# Mutating a minibinder against an Hpt domain-containing protein

The target is an Hpt domain-containing protein from a Gemmatimonadota bacterium.

Target sequence: MDTDLPDLDTSALDRLQQWGGTKLLSQMVRLFLDNSPARLDQIRIGLQEGLVGDAERGAHSLKSSAANVGATVVSRLAAEMEDLAGRGDMAGMEALRAGLEAAMERVRERLESVLEQMSETD

Starting binder sequence: SEEFKKNLEEVKKLIKEFKEKAKKAKEAKEKGDPEALLLDFEADNIQLKISKLIGKMAKGNAKKQREKLFEKLEEVYKGGDEEELLKALEELEN

Here is the predicted structure of the unmutated complex.
């Protein structure tokens, strides 16, 4: 598996700022950080309960929101999770969970720093 | 039960809210309005509320029955009407 992707692609953040200003950028980053734990829980609980479709929904949502803020490793792993769910491969999904959670923790630190820097210039 | 009926009405309310928000997100996207991203997030959060509530209502039911409920829910998220989902939920009361 190719893991050369950056944890955070800042060009995605630049595009958000260009499209909707600093307000849109901060709102999207804050929403991603606030909601991503619930989506990780949706995946985990869905796998525990054998509700592969609900886990797939959580992976789909995380993939999309991560892509919007440039969390590229999280987005790629969530896309792989979604693909595995579509094939019914719950063991494969379980095998990806730790890496997805670790990638989320790494990018959270980076994005929290981005929010802190924006509040310093407001 | 009275609690079950309350939860069923909340599911109906949340589905309506989801559809309204999803429609607004689509319209904003077609206009190139950056608010589309925020509206998509809001619709996504409503989906999570619905999934959690249905999971609670179906707690204790057979795994296969719960799987079928979530399959019907996914069709609603894709734009289908909720008639079959609501019928399946009402059958849980039996």
């Amino acid at each position: 598996m190719d893991t050369d992707l950056p944890d955070l692609d800042t060009s995605a953040l630049d595009r958000l700022q260009q499209w909707g200003g600093t307000k849109l950028l901060s709102q999207m980053v804050r929403l991603f950080l606030d909601n991503s734990p619930a989506r990780l829980d949706q995946i985990r609980i869905g796998l525990q309960e054998g509700l592969v479709g609900d886990a797939e929904r959580g992976a789909h949502s995380l993939k999309s929101s991560a892509a919007n803020v440039g969390a590229t490793v999280v987005s790629r792993l969530a896309a792989e999770m979604e693909d595995l769910a579509g094939r019914g491969d719950m063991a494969g999904m379980e095998a990806l969970r730790a890496g997805l959670e670790a990638a989320m923790e790494r990018v959270r630190e980076r994005l929290e720093s981005v929010l802190e820097q924006m509040s310093e210039t407001d | 039960s009275e609690e079950f009926k309350k939860n069923l009405e909340e599911v109906k309310k949340l589905i309506k809210e989801f559809k309204e928000k999803a429609k607004k997100a689509k319209e904003a996207k077609e206009k190139g309005d950056p608010e589309a991203l925020l509206l998509d997030f809001e619709a996504d959060n409503i989906q999570l509320k619905i999934s959690k509530l249905i999971g609670k209502m179906a707690k204790g039911n057979a795994k296969k029955q719960r799987e079928k409920l979530f399959e019907k829910l996914e069709e609603v998220y894709k734009g289908g009407d909720e008639e079959e989902l609501l019928k399946a939920l009402e059958e849980l009361e039996n």

Every structure here, and every gain, loss or lack of change in binding, is a computed estimate rather than a measurement.

## Leu37Phe and Leu38Lys

Q: What happens when Leu37Phe and Leu38Lys are made in helix 2 of the starting binder?

A: The pair is predicted to diminish binding sharply. Originally, binder Leu37 rests against target Trp19 and Met28, while Leu38 covers target Leu24, Gln27 and Met28. The mutant cannot be placed reliably on the target, so its contacts are unknown. A charged lysine on this largely nonpolar patch is a plausible cause, though neither mutation is tested alone. The starting design remains the current lead.

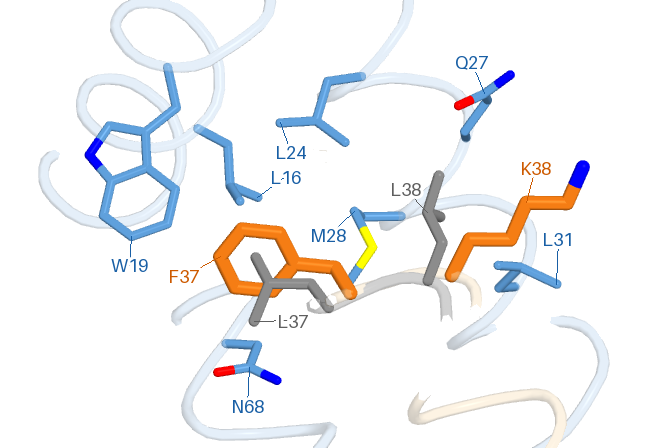
Leu37Phe and Leu38Lys near target Trp19, Leu24 and Met28, with old side chains in gray, new ones in orange and target residues in blue. Throughout, dashed lines are the polar contacts of just the one model drawn; some don't hold up in repeat predictions, and the text doesn't count them.

## Gly32Tyr and Gln47Asn

Q: How does the binder respond to Gly32Tyr in a loop and Gln47Asn in helix 2?

A: Predicted binding is about the same, and neither mutation is kept. Tyr32 preserves the backbone hydrogen bond to target Trp19, which needs no particular side chain. The shorter amide at 47 hydrogen-bonds to target Arg39 instead of Arg57, while binder Leu48 loses touch with target Gln42. Trading one arginine partner for another may be a roughly even exchange.

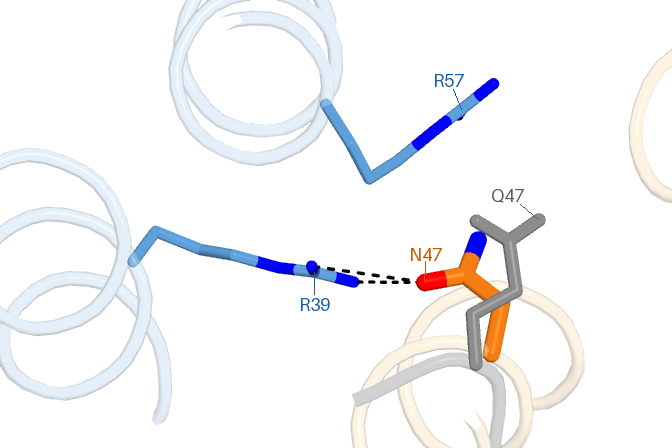
Gln47Asn with target Arg39 and Arg57.

## Asp44Glu and Glu74Val

Q: What follows from Asp44Glu in helix 2 together with Glu74Val in helix 3?

A: By the model, this mutant is less likely to bind, so the current lead stands. Binder Asp44 forms a salt bridge with target Arg39 and a hydrogen bond with Ser61. The longer glutamate loses both, although it still touches Ser61 and keeps a backbone hydrogen bond to Arg39. Val74 gives up the salt bridge to target Arg57 and only grazes Gly53, and binder Phe41 loses contact with target Met28. Leaving both arginines without these acidic partners probably explains the decline.

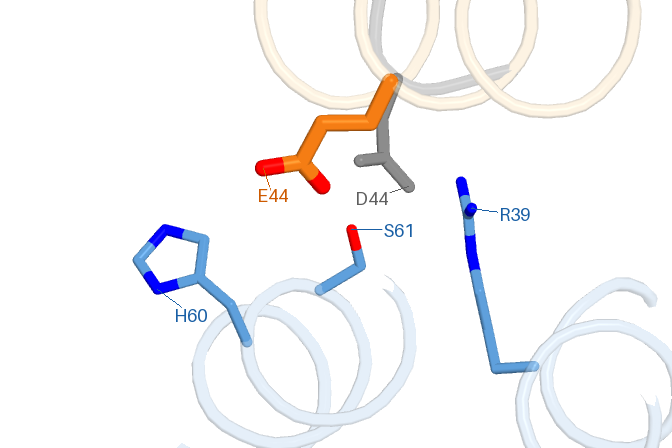
Asp44Glu with target Arg39, His60 and Ser61.

## Asp33Leu, Leu37Ile and Phe70Met

Q: How do Asp33Leu in a loop, Leu37Ile in helix 2 and Phe70Met in helix 3 fare together?

A: They are predicted to diminish binding and are dropped. Binder position 33 only brushes target Trp19 with either side chain, and Ile37 meets Trp19 and Met28 as leucine does. Met70 replaces the ring's contacts with target Leu51 and Asp54 with faint ones to Asp54 and Arg57. Isoleucine branches close to the backbone and may suit the helix less well, but the contacts do not settle the cause.

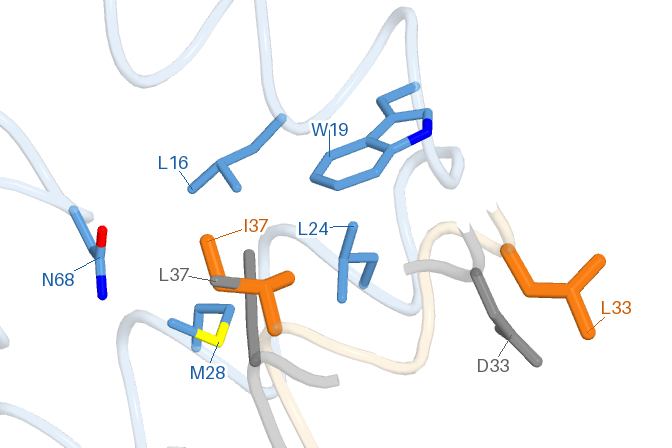
Leu37Ile and Asp33Leu near target Trp19, Leu24 and Met28.

## Glu35Gln and Phe70Asn

Q: What is the effect of Glu35Gln in helix 2 with Phe70Asn in helix 3?

A: The combination is predicted to boost binding, and it becomes the current lead. The contacts do not explain the gain. Binder position 35 has no stable partner before or after, Asn70 only skims target Gly53 and Asp54, and binder Leu48 loses target Gln42. A small polar residue may suit the neighborhood of Asp54 better than a phenyl ring, but removing the charge at 35 could also matter.

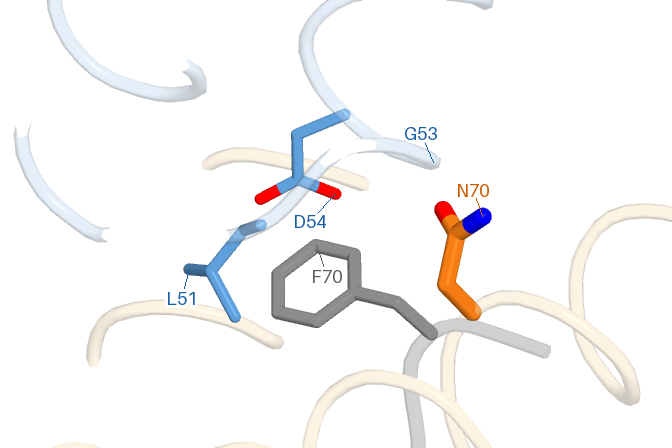
Phe70Asn with target Leu51, Gly53 and Asp54.

## Phe41Met and Asn45Ala

Q: What comes of Phe41Met and Asn45Ala, one turn apart in helix 2?

A: This mutant is more likely to bind, by the model, and both mutations carry forward. Binder Met41 retains the ring's contacts with target Met28, Leu31, Phe32 and Ser65, and exchanges Asn35 for Asn68. Ala45 gives up a hydrogen bond to target Asn35 and lies only lightly against it and Leu31. Binder Leu48 now reaches target Asn35 and Ala38, while Gly32 loses its bond to Trp19. A flexible methionine and a smaller neighbor may together let the helix settle more comfortably.

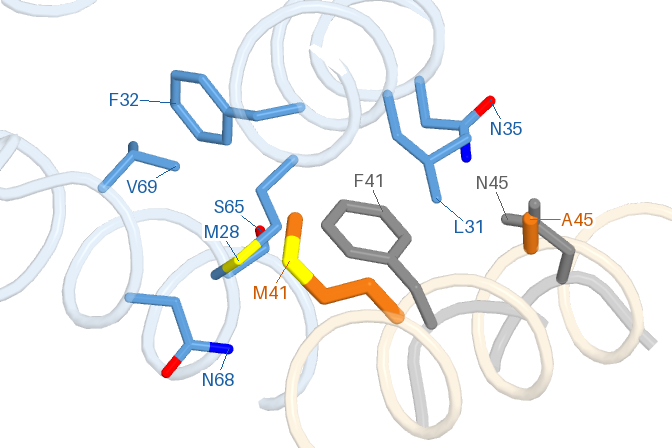
Phe41Met and Asn45Ala near target Met28, Leu31, Phe32, Asn35 and Asn68.

## Asp33Ser and Met41Pro

Q: How does the current lead respond to Asp33Ser in the loop and Met41Pro in helix 2?

A: A large drop in binding is predicted, and the mutant is set aside. Binder Pro41 still touches target Met28 and Leu31 but no longer reaches Phe32, Ser65 or Asn68. Ser33 loses a faint contact with target Trp19, and binder Pro34 parts from target Gly20. Proline is the likelier cause, since it lacks the backbone NH that the middle of a helix needs.

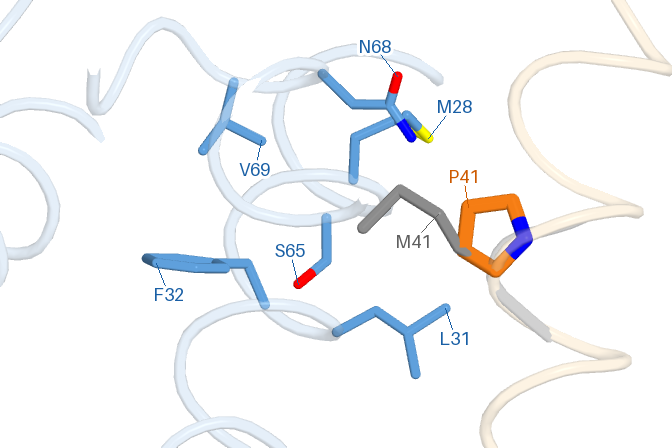
Met41Pro near target Met28, Leu31, Phe32, Ser65 and Asn68.

## Pro34Ala and Met41Gln

Q: What do Pro34Ala and Met41Gln, both in helix 2, do?

A: They leave predicted binding essentially unchanged and are not adopted. Binder Ala34 keeps target Trp19 but loses Gly20. Gln41 keeps only Met28 and Ser65, while binder Leu48 regains target Gln42. Glutamine resembles methionine in length and also suits a helix, which suggests that an intact helix matters more here than a full set of nonpolar contacts.

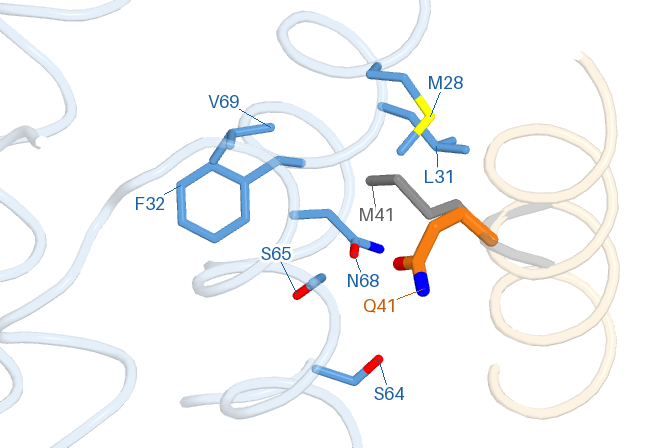
Met41Gln near target Met28, Phe32 and Ser65.

## Leu38Asp and Ala45Gly

Q: What is the result of Leu38Asp with Ala45Gly in helix 2?

A: The model makes this mutant far less likely to bind, so the current lead is retained. Binder Asp38 touches target Leu24 but loses Gln27 and Met28, and Gly45 keeps only a faint contact with target Asn35. A short, charged side chain probably covers the nonpolar patch poorly, and glycine may also loosen the helix.

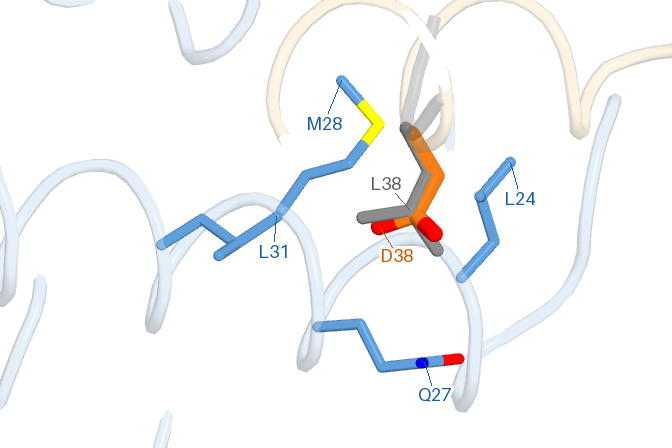
Leu38Asp with target Leu24, Gln27, Met28 and Leu31.

## Lys52Glu and Asn70Arg

Q: What happens with Lys52Glu in helix 2 and Asn70Arg in helix 3?

A: Binding is predicted to hold steady, and neither mutation is kept. Binder position 52 just grazes target Ala38 with either charge. Arg70 sits more firmly against target Gly53 and Asp54 than asparagine does, and forms a salt bridge with Asp54. That bridge brings no net gain, perhaps because it competes with water or because the positive target Arg57 is nearby.

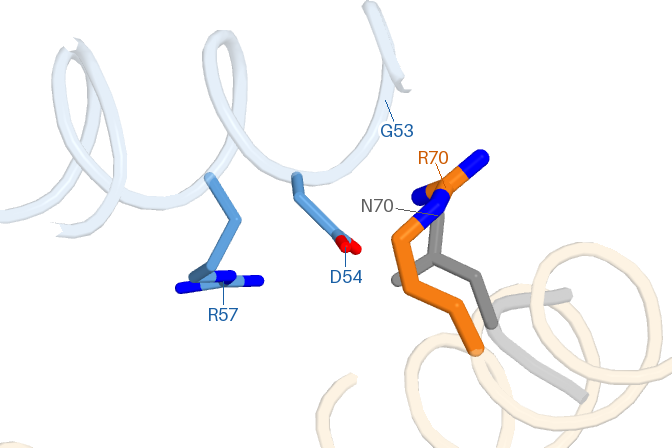
Asn70Arg with target Gly53, Asp54 and Arg57.

## Leu38Glu, Lys63Pro and Glu74Met

Q: How does Leu38Glu in helix 2 combine with Lys63Pro and Glu74Met in helix 3?

A: Together they are predicted to diminish binding greatly and are discarded. Binder Glu38 keeps target Gln27 but loses Leu24 and Met28. Lys63 lies along the target's Gly50–Leu51 loop and hydrogen-bonds to the Gly50 backbone, whereas Pro63 merely brushes Glu49 and Leu51. Met74 touches target Arg57 but cannot form a salt bridge. Any of these losses could contribute, although a charge at 38 again accompanies a steep fall.

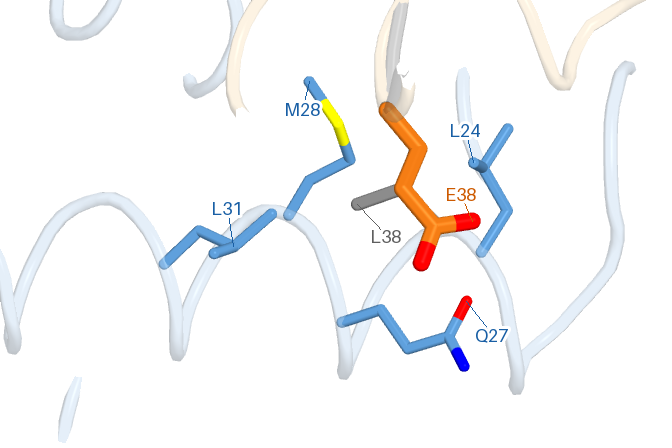
Leu38Glu with target Leu24, Gln27, Met28 and Leu31.

## Leu37Arg and Asp44Val

Q: What is the effect of Leu37Arg and Asp44Val in helix 2?

A: Binding becomes much less likely, by the model, and the current lead stays. Binder Arg37 keeps target Met28 but loses Trp19. Val44 makes none of aspartate's polar bonds and hardly reaches target Arg39 or Ser61. Binder Leu48 picks up target Gln42, evidently too little to compensate. Both mutations look mismatched, one putting a charge on a nonpolar surface and the other a nonpolar group at a charged site.

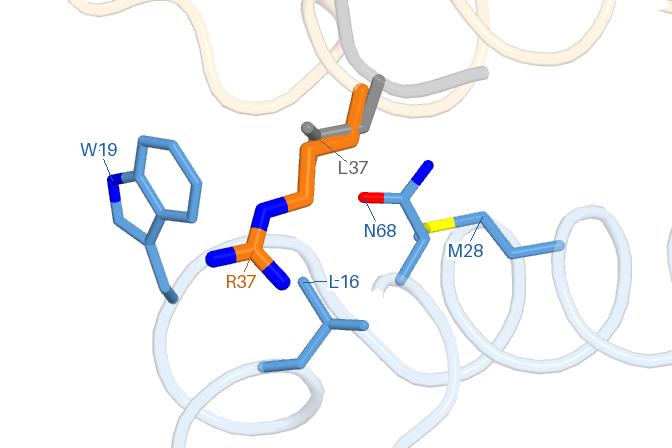
Leu37Arg with target Leu16, Trp19, Met28 and Asn68.

## Ser51Asp, Ala62Pro and Glu93Leu

Q: What follows from Ser51Asp in helix 2, Ala62Pro in a loop and Glu93Leu in helix 4?

A: The model predicts a boost in binding, making this mutant the current lead. Binder Ser51 only skims target Gln42, but Asp51 hydrogen-bonds to it and forms a salt bridge with Arg39. Binder Asn70 gains a backbone hydrogen bond with target Arg57, and Leu73 now rests against that arginine. Positions 62 and 93 have no stable target contact before or after. Asp51 is therefore the most direct explanation, though the other mutations could act through the binder's fold.

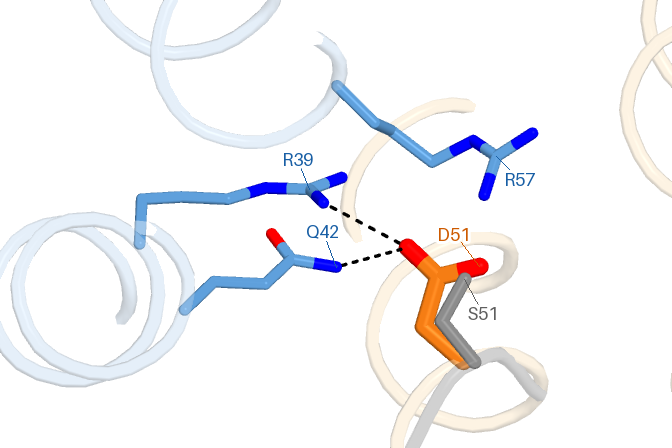
Ser51Asp with target Arg39, Gln42 and Arg57.

## Gln35Trp and Glu42Leu

Q: How do Gln35Trp and Glu42Leu in helix 2 affect the current lead?

A: The mutant is about as likely to bind, by the model, and is not carried forward. Binder Trp35 spreads over target Lys23, Leu24 and Gln27, where glutamine only grazes Leu24. Leu42 firms up a faint contact with target Leu31, while binder Pro34 loses Leu24. Extra nonpolar surface at the edge of this patch seems to add little.

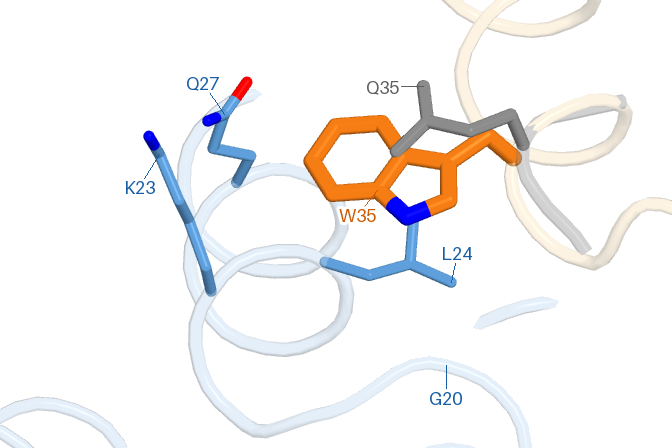
Gln35Trp with target Gly20, Lys23, Leu24 and Gln27.

## Glu42Tyr, Leu73Tyr and Glu74Asp

Q: What comes of Glu42Tyr in helix 2 with Leu73Tyr and Glu74Asp in helix 3?

A: Diminished binding is predicted, so none of them is kept. Binder Tyr42 makes closer contact with target Leu31, Tyr73 still touches target Arg57, and Asp74 preserves the salt bridge to it. Binder Asn70 trades its backbone hydrogen bond with Arg57 for a hydrogen bond to Asp54. A bulkier ring and a shorter acid may disturb the fit around Arg57, but the contacts give no clear explanation.

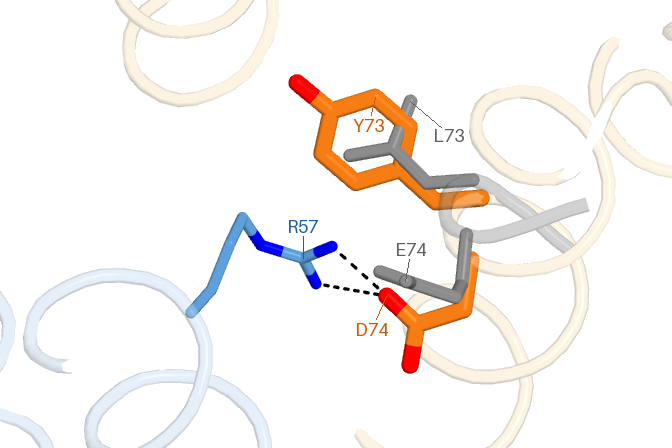
Leu73Tyr and Glu74Asp with target Arg57.

## Pro34Tyr and Leu37Tyr

Q: What happens when Pro34Tyr and Leu37Tyr are made in helix 2?

A: Little change in binding is predicted, and the current lead is retained. Binder Tyr34 keeps proline's contacts with target Trp19, Gly20 and Leu24 and adds a hydrogen bond to the Trp19 backbone. Tyr37 meets Trp19 and Met28 just as leucine does. This site apparently has room for rings, which points to Leu38Lys as the likelier problem in the Leu37Phe and Leu38Lys mutant.

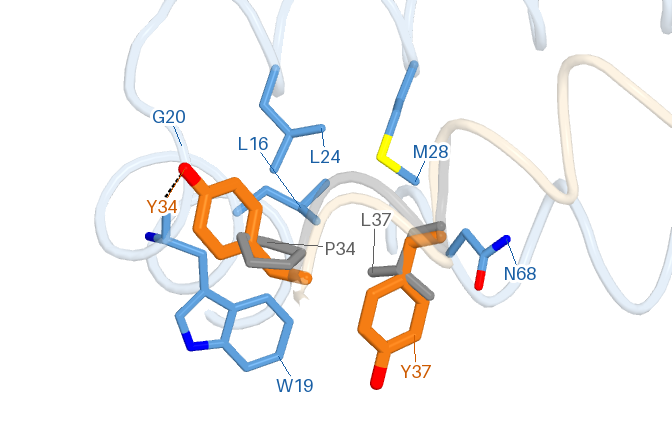
Pro34Tyr and Leu37Tyr near target Trp19, Gly20, Leu24 and Met28.

## Leu38Arg, Gln47Phe and Arg66His

Q: What is the outcome of Leu38Arg and Gln47Phe in helix 2 with Arg66His in helix 3?

A: This mutant is less likely to bind, by the model, and is not adopted. Binder Arg38 keeps target Leu24 and hydrogen-bonds to Gln27, but loses Met28. Phe47 trades a faint contact with target Arg39 for a firmer one with Arg57. His66 still touches target Leu51 but loses the salt bridge to Glu49.

Elsewhere, binder Asp51 reaches target Arg57 and Tyr77 reaches His60, while Leu48 loses Asn35 and Asn70 switches its hydrogen bond from Arg57 to Asp54. The losses at Met28 and Glu49 may outweigh these additions.

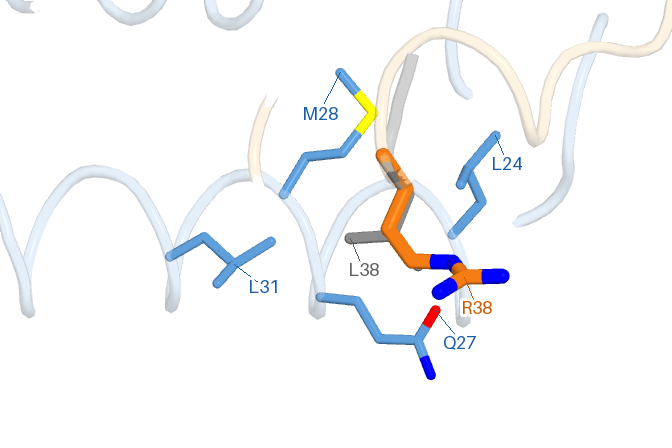
Leu38Arg with target Leu24, Gln27, Met28 and Leu31.

## The final design

The best design overall carries Glu35Gln, Phe41Met, Asn45Ala, Ser51Asp, Ala62Pro, Phe70Asn and Glu93Leu. By the model, it is far more likely to bind than the starting design, and its interface is predicted with confidence.

Final binder sequence: SEEFKKNLEEVKKLIKEFKEKAKKAKEAKEKGDPQALLLDMEADAIQLKIDKLIGKMAKGNPKKQREKLNEKLEEVYKGGDEEELLKALEELLN

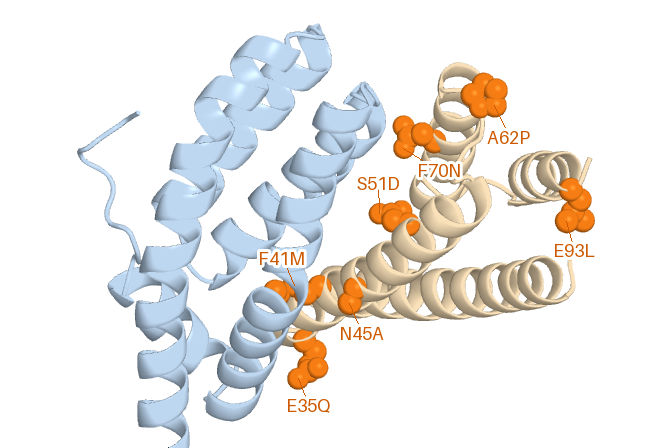
The final complex, with the target in pale blue, the binder in pale orange and side chains that differ from the start as orange spheres.

## What this target wants from a binder

Because every mutant combines mutations, preferences at single positions are inferences.

The predictions favor an intact helix 2 that lays uncharged, mostly nonpolar side chains over target Trp19, Leu24, Met28, Leu31 and Phe32. Binder Leu38 appears least negotiable, since every mutant with a charge there is predicted to diminish binding. Leucine suits 37, and tyrosines at 34 and 37 are tolerated together. Methionine at 41 works well alongside alanine at 45, with Leu48 lying against target Asn35, Ala38 and Arg39.

Around the target's charged residues, the predictions favor well-placed opposite charges: binder Asp44 and Asp51 for Arg39, Glu74 for Arg57, and Arg66 for Glu49. Binder Asn70, Leu73 and Tyr77 also surround target Arg57, and Lys63 covers the Gly50–Leu51 loop.

They disfavor charges at binder positions 37 and 38, proline at 41 or 63, glycine at 45, and replacing the acids at 44 and 74, even with other acids. Added bulk at 35 and 42 or a salt bridge from 70 brings no predicted gain, so more contacts alone do not make a better design.